Engineer: The target is an XRE-family transcriptional regulator from Burkholderiales: MESNVFISNMTELGDLVRASRLAQRLTRDDVATATGLSPKFITHIEAGKPTAQIGKVLHLLSELGITLRAEVSVDIPADVSTKASHRRRSTHGR

The starting antibody Fv is: VH: EVQLVESGGGVVQPGGSLRLSCVASGFTFSKFHMNWVRQAPGKGLEWVAFVTSEDGLEYYAESVRGRFTISRDDSKNTVFLQMDSLRPEDTAIYYCAKEPSRFSSLNNEENGEHWGQGTLVTVSS VL: QSALTQPASVSGSPGQSITISCTGTSSDVGKLDSVSWYRQHPGEAPKAIIFDASRRQSGISNRFSGSKFGNTASLTISGLQAEDEADYYCAALSRNVDELFGGGTKVTVL

Predicted complex (target, then binder):
Amino acid sequence: MESNVFISNMTELGDLVRASRLAQRLTRDDVATATGLSPKFITHIEAGKPTAQIGKVLHLLSELGITLRAEVSVDIPADVSTKASHRRRSTHGR
Amino acid sequence: EVQLVESGGGVVQPGGSLRLSCVASGFTFSKFHMNWVRQAPGKGLEWVAFVTSEDGLEYYAESVRGRFTISRDDSKNTVFLQMDSLRPEDTAIYYCAKEPSRFSSLNNEENGEHWGQGTLVTVSS
Amino acid sequence: QSALTQPASVSGSPGQSITISCTGTSSDVGKLDSVSWYRQHPGEAPKAIIFDASRRQSGISNRFSGSKFGNTASLTISGLQAEDEADYYCAALSRNVDELFGGGTKVTVL
């Protein structure tokens, strides 16, 4: 049974990351090996570091089996969402 | 060579206390989670307690929660089990066990799971 | 009873292959990806032989192999030898971090 957890800040996310790792009986070195991230980065995320690179955070979550879903309070019409995606070209690489 | 050596077992009356120690060598102790597992005479294996690397968080089987305390001292490469309010059903050989590394090479002995030879605890009047 | 069910005993003749099953039987059992196997000779401490369902520990003969299908993990011993006579336990993690052991299987070499 999957559970939904509200995350409103990096402290709560860090607590979830740590809980997920320990529920799987993984050390930080184990997670570092699986993700290619440093053990120090993992320690900082678990401690709630507010300024972490989001791409690395999302990679860490994925390897721990954490899926993020967004609860959006603004009504987003399908047309707007579709056009926003088509207007965005590939990034210019940076 | 990875080695785990338990000590502190003995005979104690119901309601008594014992403190078990497990001295580790041959691996980087602070990097691994540690367990106590017990085996009553003629019975199977029962996990007792678990202490995490680095943070020292403690987890217990329901049968011992509130009576046993696991702890570790990374500077002495030692894990402990303080056993209070002992009952006859706690009679067992108590093994210390080192968790394996999950994603590292199997050819390194340090990455494997290792158990000590155990220490006998007998609780009887 | 036990969240992991093993047969009480399995026997085989020297040179044969035998298989010991380990079946998760309740919602308390986590995924069997974390299944480990232990061998215990009489009067000795358990020794880890397989972890993560199929990974052999260093120094363990390739006669021992592990696998899983669905909620059942299996330990296979090929080329059965007299020294394989022992008790064998499986273990897996629960949803609550607890390690759950099977009841054990006595292997007899005929």

How does it sit?

Analyst: All structures and binding effects here are computed, not measured. Numbering is sequential along each chain; residues labelled VH or VL are the binder's, the rest the target's.

The Fv covers a short loop and its flanking helices. The loop's Arg25 meets VH Asn35, Phe50 and Glu99, plus VL Leu93 and Val97. Acidic CDR-H2 faces Arg18, Arg21 and Arg28, while CDR-H3 lies against Leu26, Asp30, Thr33 and Ala34.

Engineer: What does VH F32Q/S53D do? VH Phe32 has no stable contact, and VH Ser53 grazes Thr27.

Analyst: It is predicted to be harmless, with no clear gain, and is dropped. Both new residues only brush the target, probably too lightly to matter.

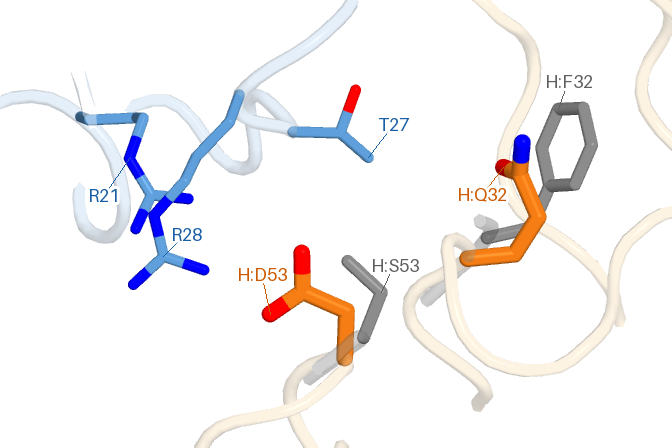
VH F32Q/S53D near Arg21, Thr27 and Arg28, with old side chains gray, new ones orange and target residues blue. In every panel, a dashed line is a polar contact in that particular model; the text counts only contacts that most of the models share.

Engineer: And VL S54N/V97L? VL Ser54 lacks lasting contact; VL Val97 rests against Ala23, its backbone hydrogen-bonding to Arg25.

Analyst: Computed binding goes down, and no reliable pose emerges. Leucine may fit poorly beside Ala23, though either replacement could be responsible.

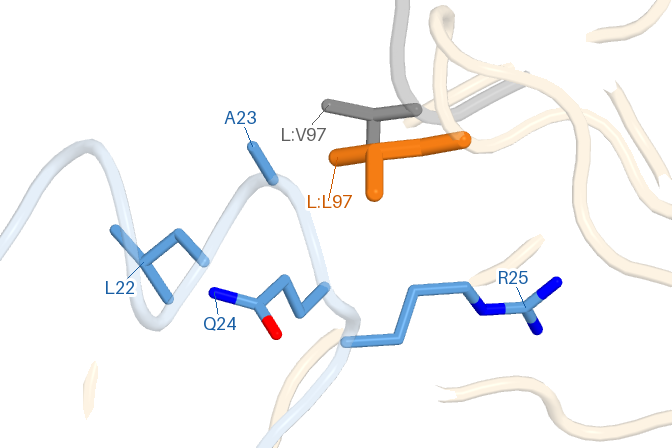
VL V97L near Ala23 and Arg25.

Engineer: VH F103N/L93E would be the wrong way to write this pair, since it spans chains: VH F103N/VL L93E. VH Phe103 covers Leu26, Asp30, Thr33 and Ala34; VL Leu93 touches Arg25.

Analyst: It underperforms in silico, with the pose uncertain. Polar replacements probably sacrifice useful packing, even with glutamate offered to an arginine.

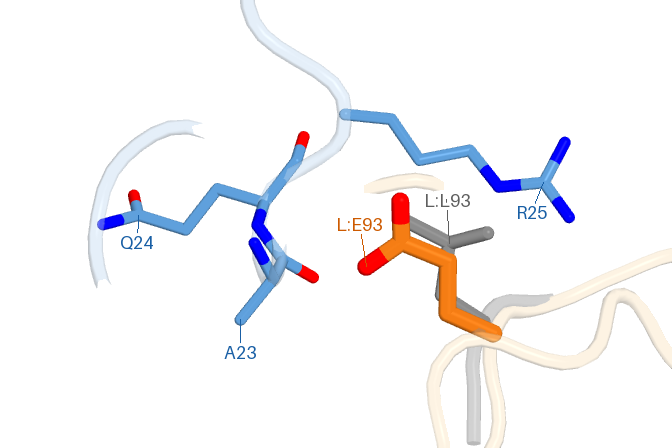
VL L93E near Arg25, laid onto the earlier pose.

Engineer: What about VH D55E/VL V97L? VH Asp55 salt-bridges Arg18, Arg21 and Arg28 but lies near like-charged Glu46; VL Val97 meets Ala23 and Arg25.

Analyst: The modelled interaction gets weaker, again without a trustworthy pose. The recurring VL V97L is suspect, so the longer acid can't be judged separately.

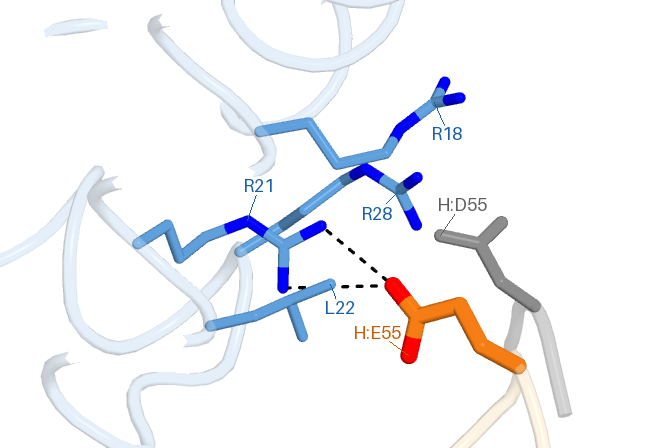
VH D55E near Arg18, Arg21 and Arg28.

Engineer: In CDR-H3, VH S101H/S104T? These serines skim Asp30 and Thr33, respectively.

Analyst: Computed binding goes up sharply, making this the best design so far. VH His101 reaches Asp29 and Asp30 and hydrogen-bonds to Thr33; VH Thr104 still only skims Thr33. Elsewhere, VL Glu99 gains a salt bridge to Arg25, while VH Asp55 leaves Arg21 and Glu46. Fuller coverage of the helix may help, but so might threonine shaping the loop.

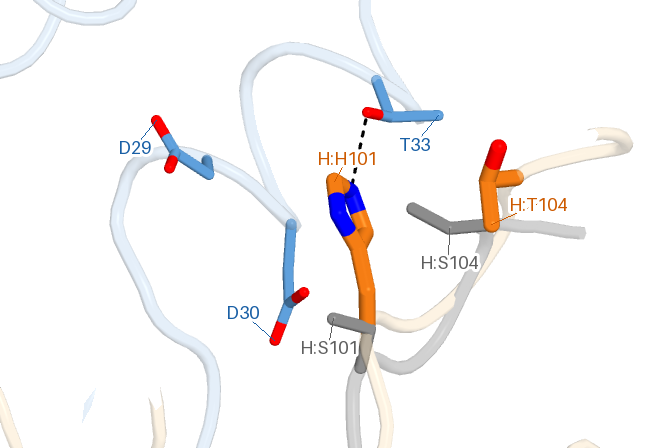
VH S101H/S104T near Asp29, Asp30 and Thr33.

Engineer: On that background, VH H33Q/T52S? VH His33 lies against Arg25, Leu26 and Thr27; VH Thr52 now just brushes Leu22.

Analyst: It outperforms in silico and is carried forward. VH Gln33 hydrogen-bonds to Arg25's backbone and contacts Thr27, while VH Ser52 has no stable contact. VH Tyr59 bonds to Leu22's backbone and VH Asp55 regains Arg21, though VL Glu99's bridge goes. Flexible glutamine and smaller serine may let the loops settle better.

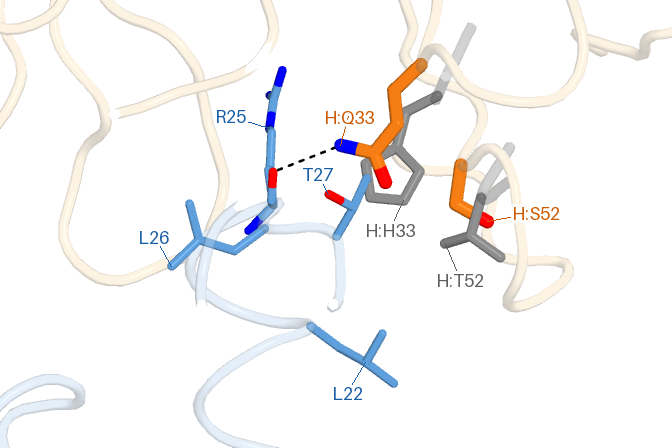
VH H33Q/T52S near Leu22, Arg25 and Thr27.

Engineer: Then VH L57M/VL D98E? VH Leu57 sits against Leu22, and VL Asp98 grazes Arg25.

Analyst: The modelled interaction gets stronger, giving a new best design so far. Both keep the same partners, so contacts don't explain the gain. Methionine may mould better around Leu22.

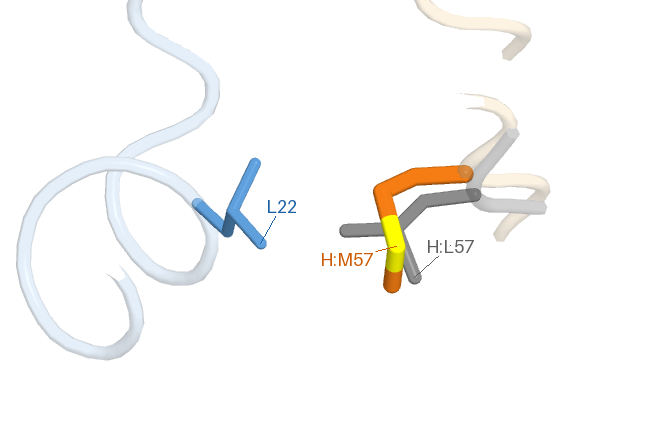
VH L57M beside Leu22.

Engineer: How does VH N35P/VL E99Y fare? VH Asn35 hydrogen-bonds to Arg25, which VL Glu99 only brushes.

Analyst: It is predicted to destabilize the complex severely, leaving no dependable pose. Proline cannot supply that hydrogen bond and may distort the strand; tyrosine removes a nearby negative charge.

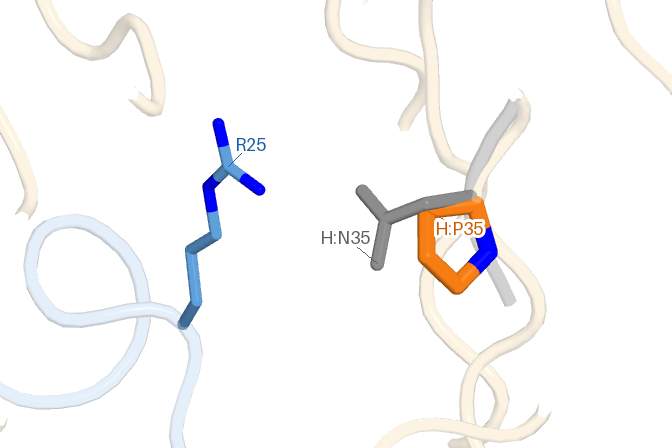
VH N35P near Arg25, laid onto the earlier pose.

Engineer: And VH M57L/VL V97I? VH Met57 contacts Leu22; VL Val97 still meets Ala23 and Arg25.

Analyst: Computed binding goes down. Both keep their contacts, but VH Tyr59 loses Leu22 and Arg25, and VH Glu54 loses a bridge to Arg21. This fits a preference for methionine, or tight space around the valine, without separating them.

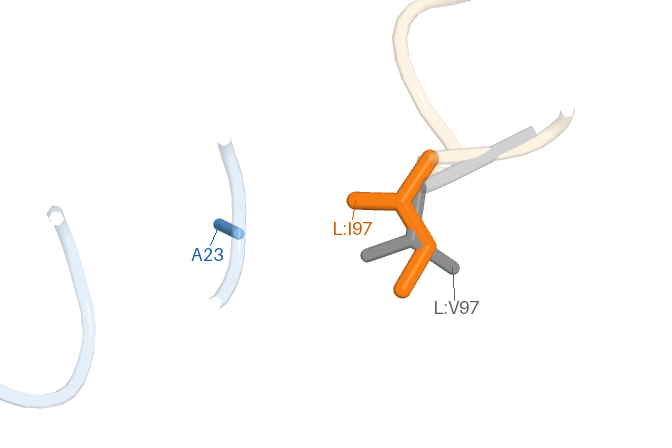
VL V97I beside Ala23.

Engineer: What of VH N35V/VL L32V? VH Asn35 bonds to Arg25; VL Leu32 lightly touches Gln24, Leu26, Ala34 and Glu63.

Analyst: This variant is predicted to be harmful. VH Val35 merely grazes Arg25, and VL Val32 falls out of contact. VL Glu99 bridges to Arg25 again, but apparently cannot offset the lost hydrogen bond and other shifts.

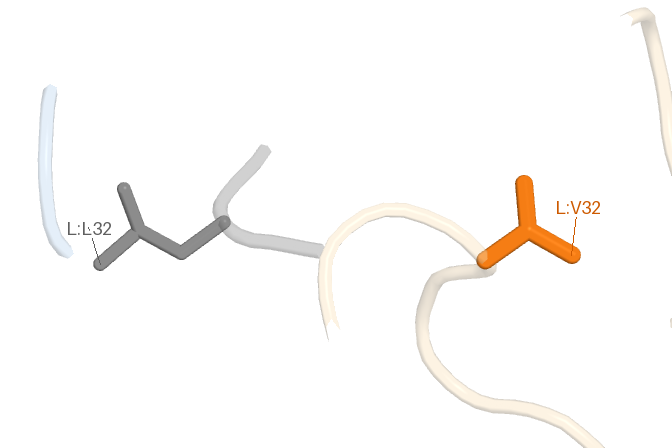
VL L32V, with the old binder laid onto the new pose and no target residue close enough to draw.

Engineer: VH K31Y/F50P? VH Lys31 now just skims Thr27, and VH Phe50 lies against Arg25.

Analyst: The modelled interaction gets much weaker, and the pose is unresolved. Proline probably removes an aromatic wall beside the arginine and strains the strand; tyrosine's share is unknown.

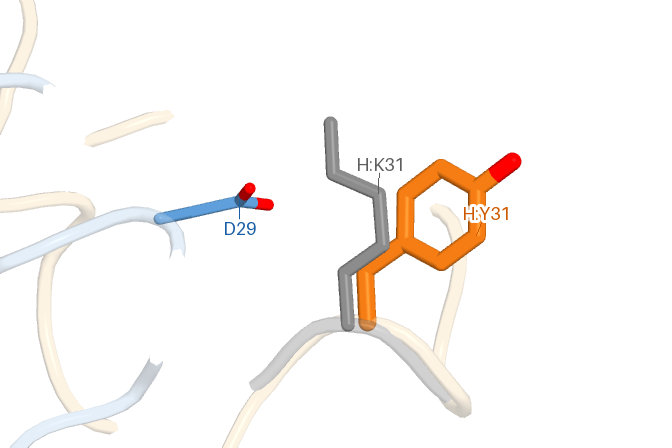
VH K31Y near Asp29, laid onto the earlier pose.

Engineer: Consider VH F103P/VL L32S. VH Phe103 covers Leu26, Asp30 and Ala34, and VL Leu32 has its glancing contacts.

Analyst: Computed binding drops steeply. VH Pro103 keeps Asp30 and Ala34 but misses Leu26, VL Ser32 loses contact, and VH Arg102 loses its packing. Both replacements likely leave hydrophobic surface uncovered.

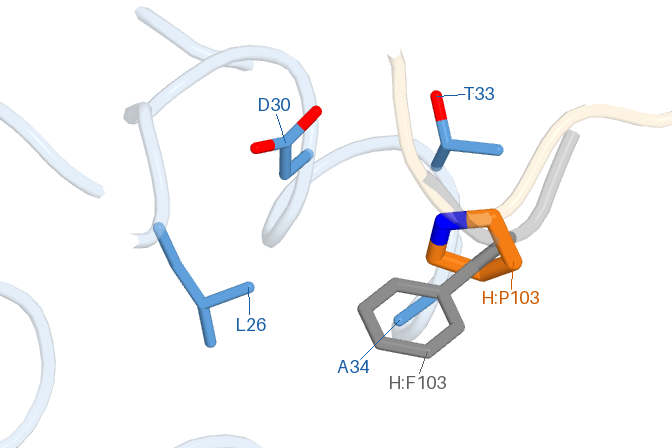
VH F103P near Leu26, Asp30 and Ala34.

Engineer: What happens with VH N35G/T104R? The originals bond to Arg25 and graze Thr33, respectively.

Analyst: It underperforms badly in silico. VH Arg104 gains a salt bridge to Asp29, but VH Gly35 makes no contact and VH Glu99 loses Arg25. A peripheral charge pair seems poor compensation for loosening the Arg25 site.

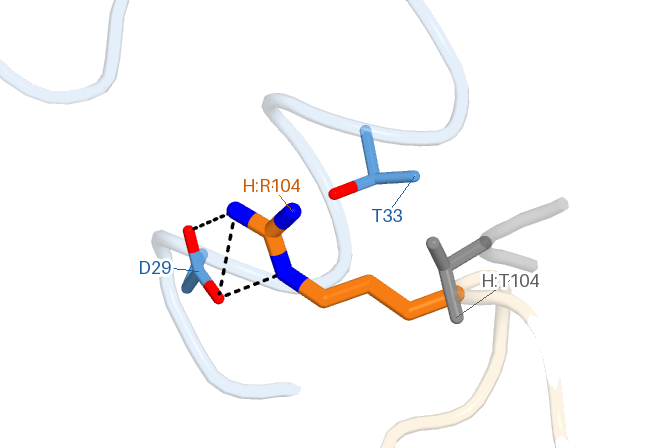
VH T104R near Asp29 and Thr33.

Engineer: And VH K31T/F103M? VH Lys31 brushes Thr27; VH Phe103 spans Leu26, Asp30 and Ala34.

Analyst: The pair is predicted to be very harmful. VH Thr31 loses contact, VH Met103 misses Leu26, and VH His101 slips from Asp29 and Asp30. Hydrophobicity alone may not substitute for the ring.

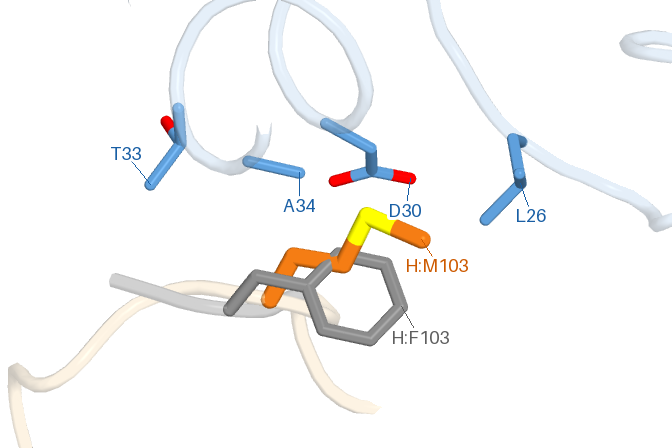
VH F103M near Leu26, Asp30 and Ala34.

Engineer: VH F103L/VL L32I, then? The phenylalanine covers that same patch, and the leucine skims its edge.

Analyst: Computed binding goes far down. VH Leu103 also misses Leu26, and VL Ile32 loses contact. The pattern suggests a broad ring is needed to span the patch, although VH Phe103 never changes alone.

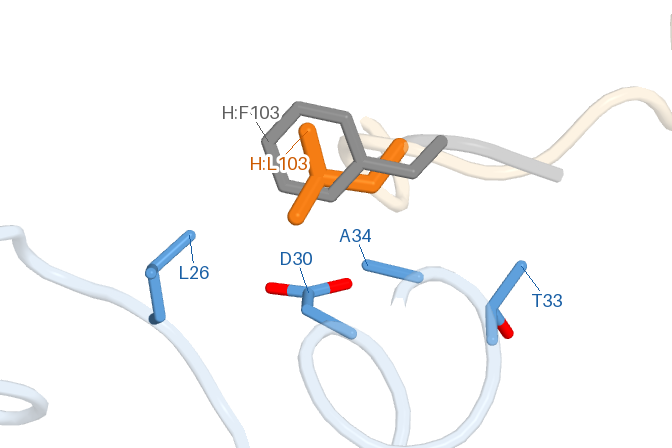
VH F103L near Leu26, Asp30 and Ala34.

Engineer: How about VH F50Q/VL G30L? VH Phe50 flanks Arg25; VL Gly30 grazes Glu63, Leu64 and Gly65.

Analyst: It is predicted to destabilize the complex greatly. VH Gln50 still touches Arg25 and VL Leu30 reaches Gln24, yet VH Asn35 and Glu99 both lose their bonds to Arg25. The ring may position the arginine for them, or the added leucine may shift the fit.

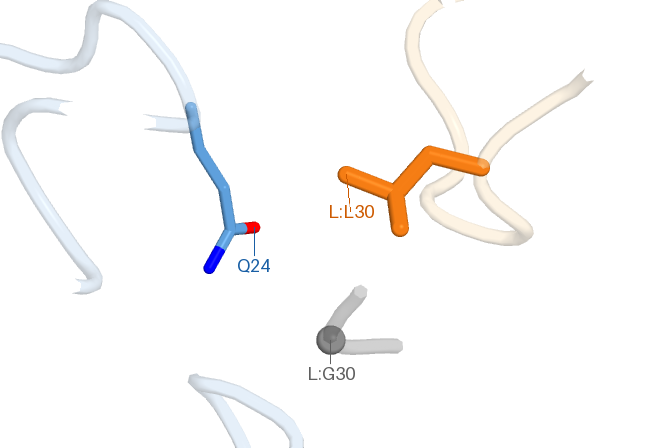
VL G30L near Gln24, with the old binder laid onto the new pose.

Engineer: What does VH E54D/H101S do? VH Glu54 bridges to Arg21 and Arg28; VH His101 engages Asp29, Asp30 and Thr33.

Analyst: Computed binding is essentially unchanged, and the best design so far stays. VH Asp54 only grazes Arg28, and VH Ser101 only Asp30. Contacts don't explain this tolerance, which cautions against crediting histidine for the earlier jump.

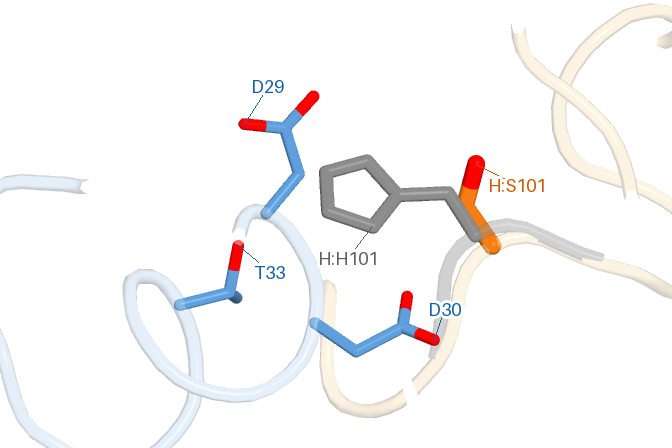
VH H101S near Asp29, Asp30 and Thr33.

Engineer: And VH P100F/T104V? These brush Asp30 and Thr33, respectively.

Analyst: The modelled interaction weakens drastically. VH Phe100 makes no stable contact, VH Val104 still brushes Thr33, and VH His101 loses Asp29. The proline or threonine's hydroxyl may support the loop's shape.

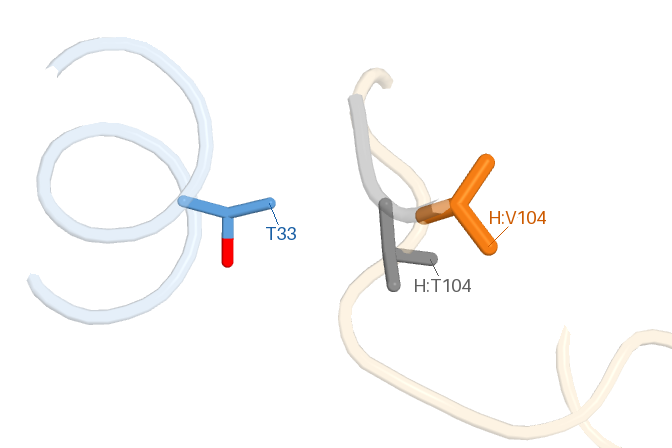
VH T104V near Thr33.

Engineer: Which design is best overall?

Analyst: The one carrying VH H33Q/T52S/L57M/S101H/S104T and VL D98E: VH: EVQLVESGGGVVQPGGSLRLSCVASGFTFSKFQMNWVRQAPGKGLEWVAFVSSEDGMEYYAESVRGRFTISRDDSKNTVFLQMDSLRPEDTAIYYCAKEPHRFTSLNNEENGEHWGQGTLVTVSS VL: QSALTQPASVSGSPGQSITISCTGTSSDVGKLDSVSWYRQHPGEAPKAIIFDASRRQSGISNRFSGSKFGNTASLTISGLQAEDEADYYCAALSRNVEELFGGGTKVTVL

It far outperforms the start in silico, with moderate confidence in its interface.

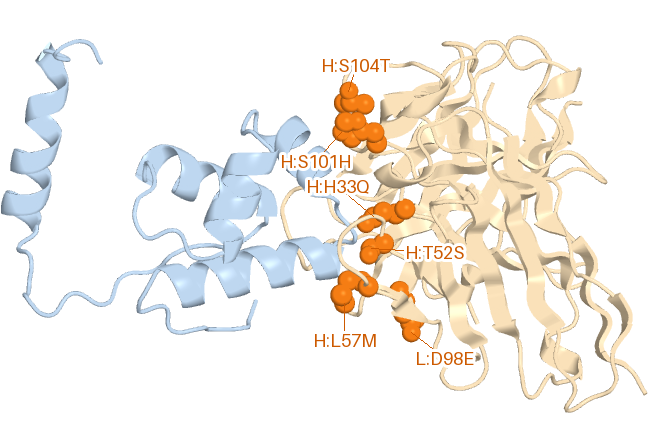
The final complex, target pale blue and binder pale orange, with changed side chains as orange spheres.

Engineer: So what does this target want?

Analyst: Since replacements come in pairs, individual preferences are inferences. The predictions favor enclosing Arg25 with polar VH Asn35, acidic VH Glu99 and aromatic VH Phe50, while VH Gln33 bonds to its backbone. VL Leu93 and compact VL Val97 line that site.

They also favor aromatic VH Phe103 across Leu26, Asp30 and Ala34, flexible VH Met57 against Leu22, and acidic VH Asp55 facing Arg18, Arg21 and Arg28. VH Pro100, VH Thr104 and VL Leu32 look worth keeping despite light contact, whereas VH positions 54 and 101 appear more tolerant.

Avoid prolines beside Arg25, larger side chains at VL position 97, losing either phenylalanine's ring, and trading Arg25's bonds for new contacts at the rim.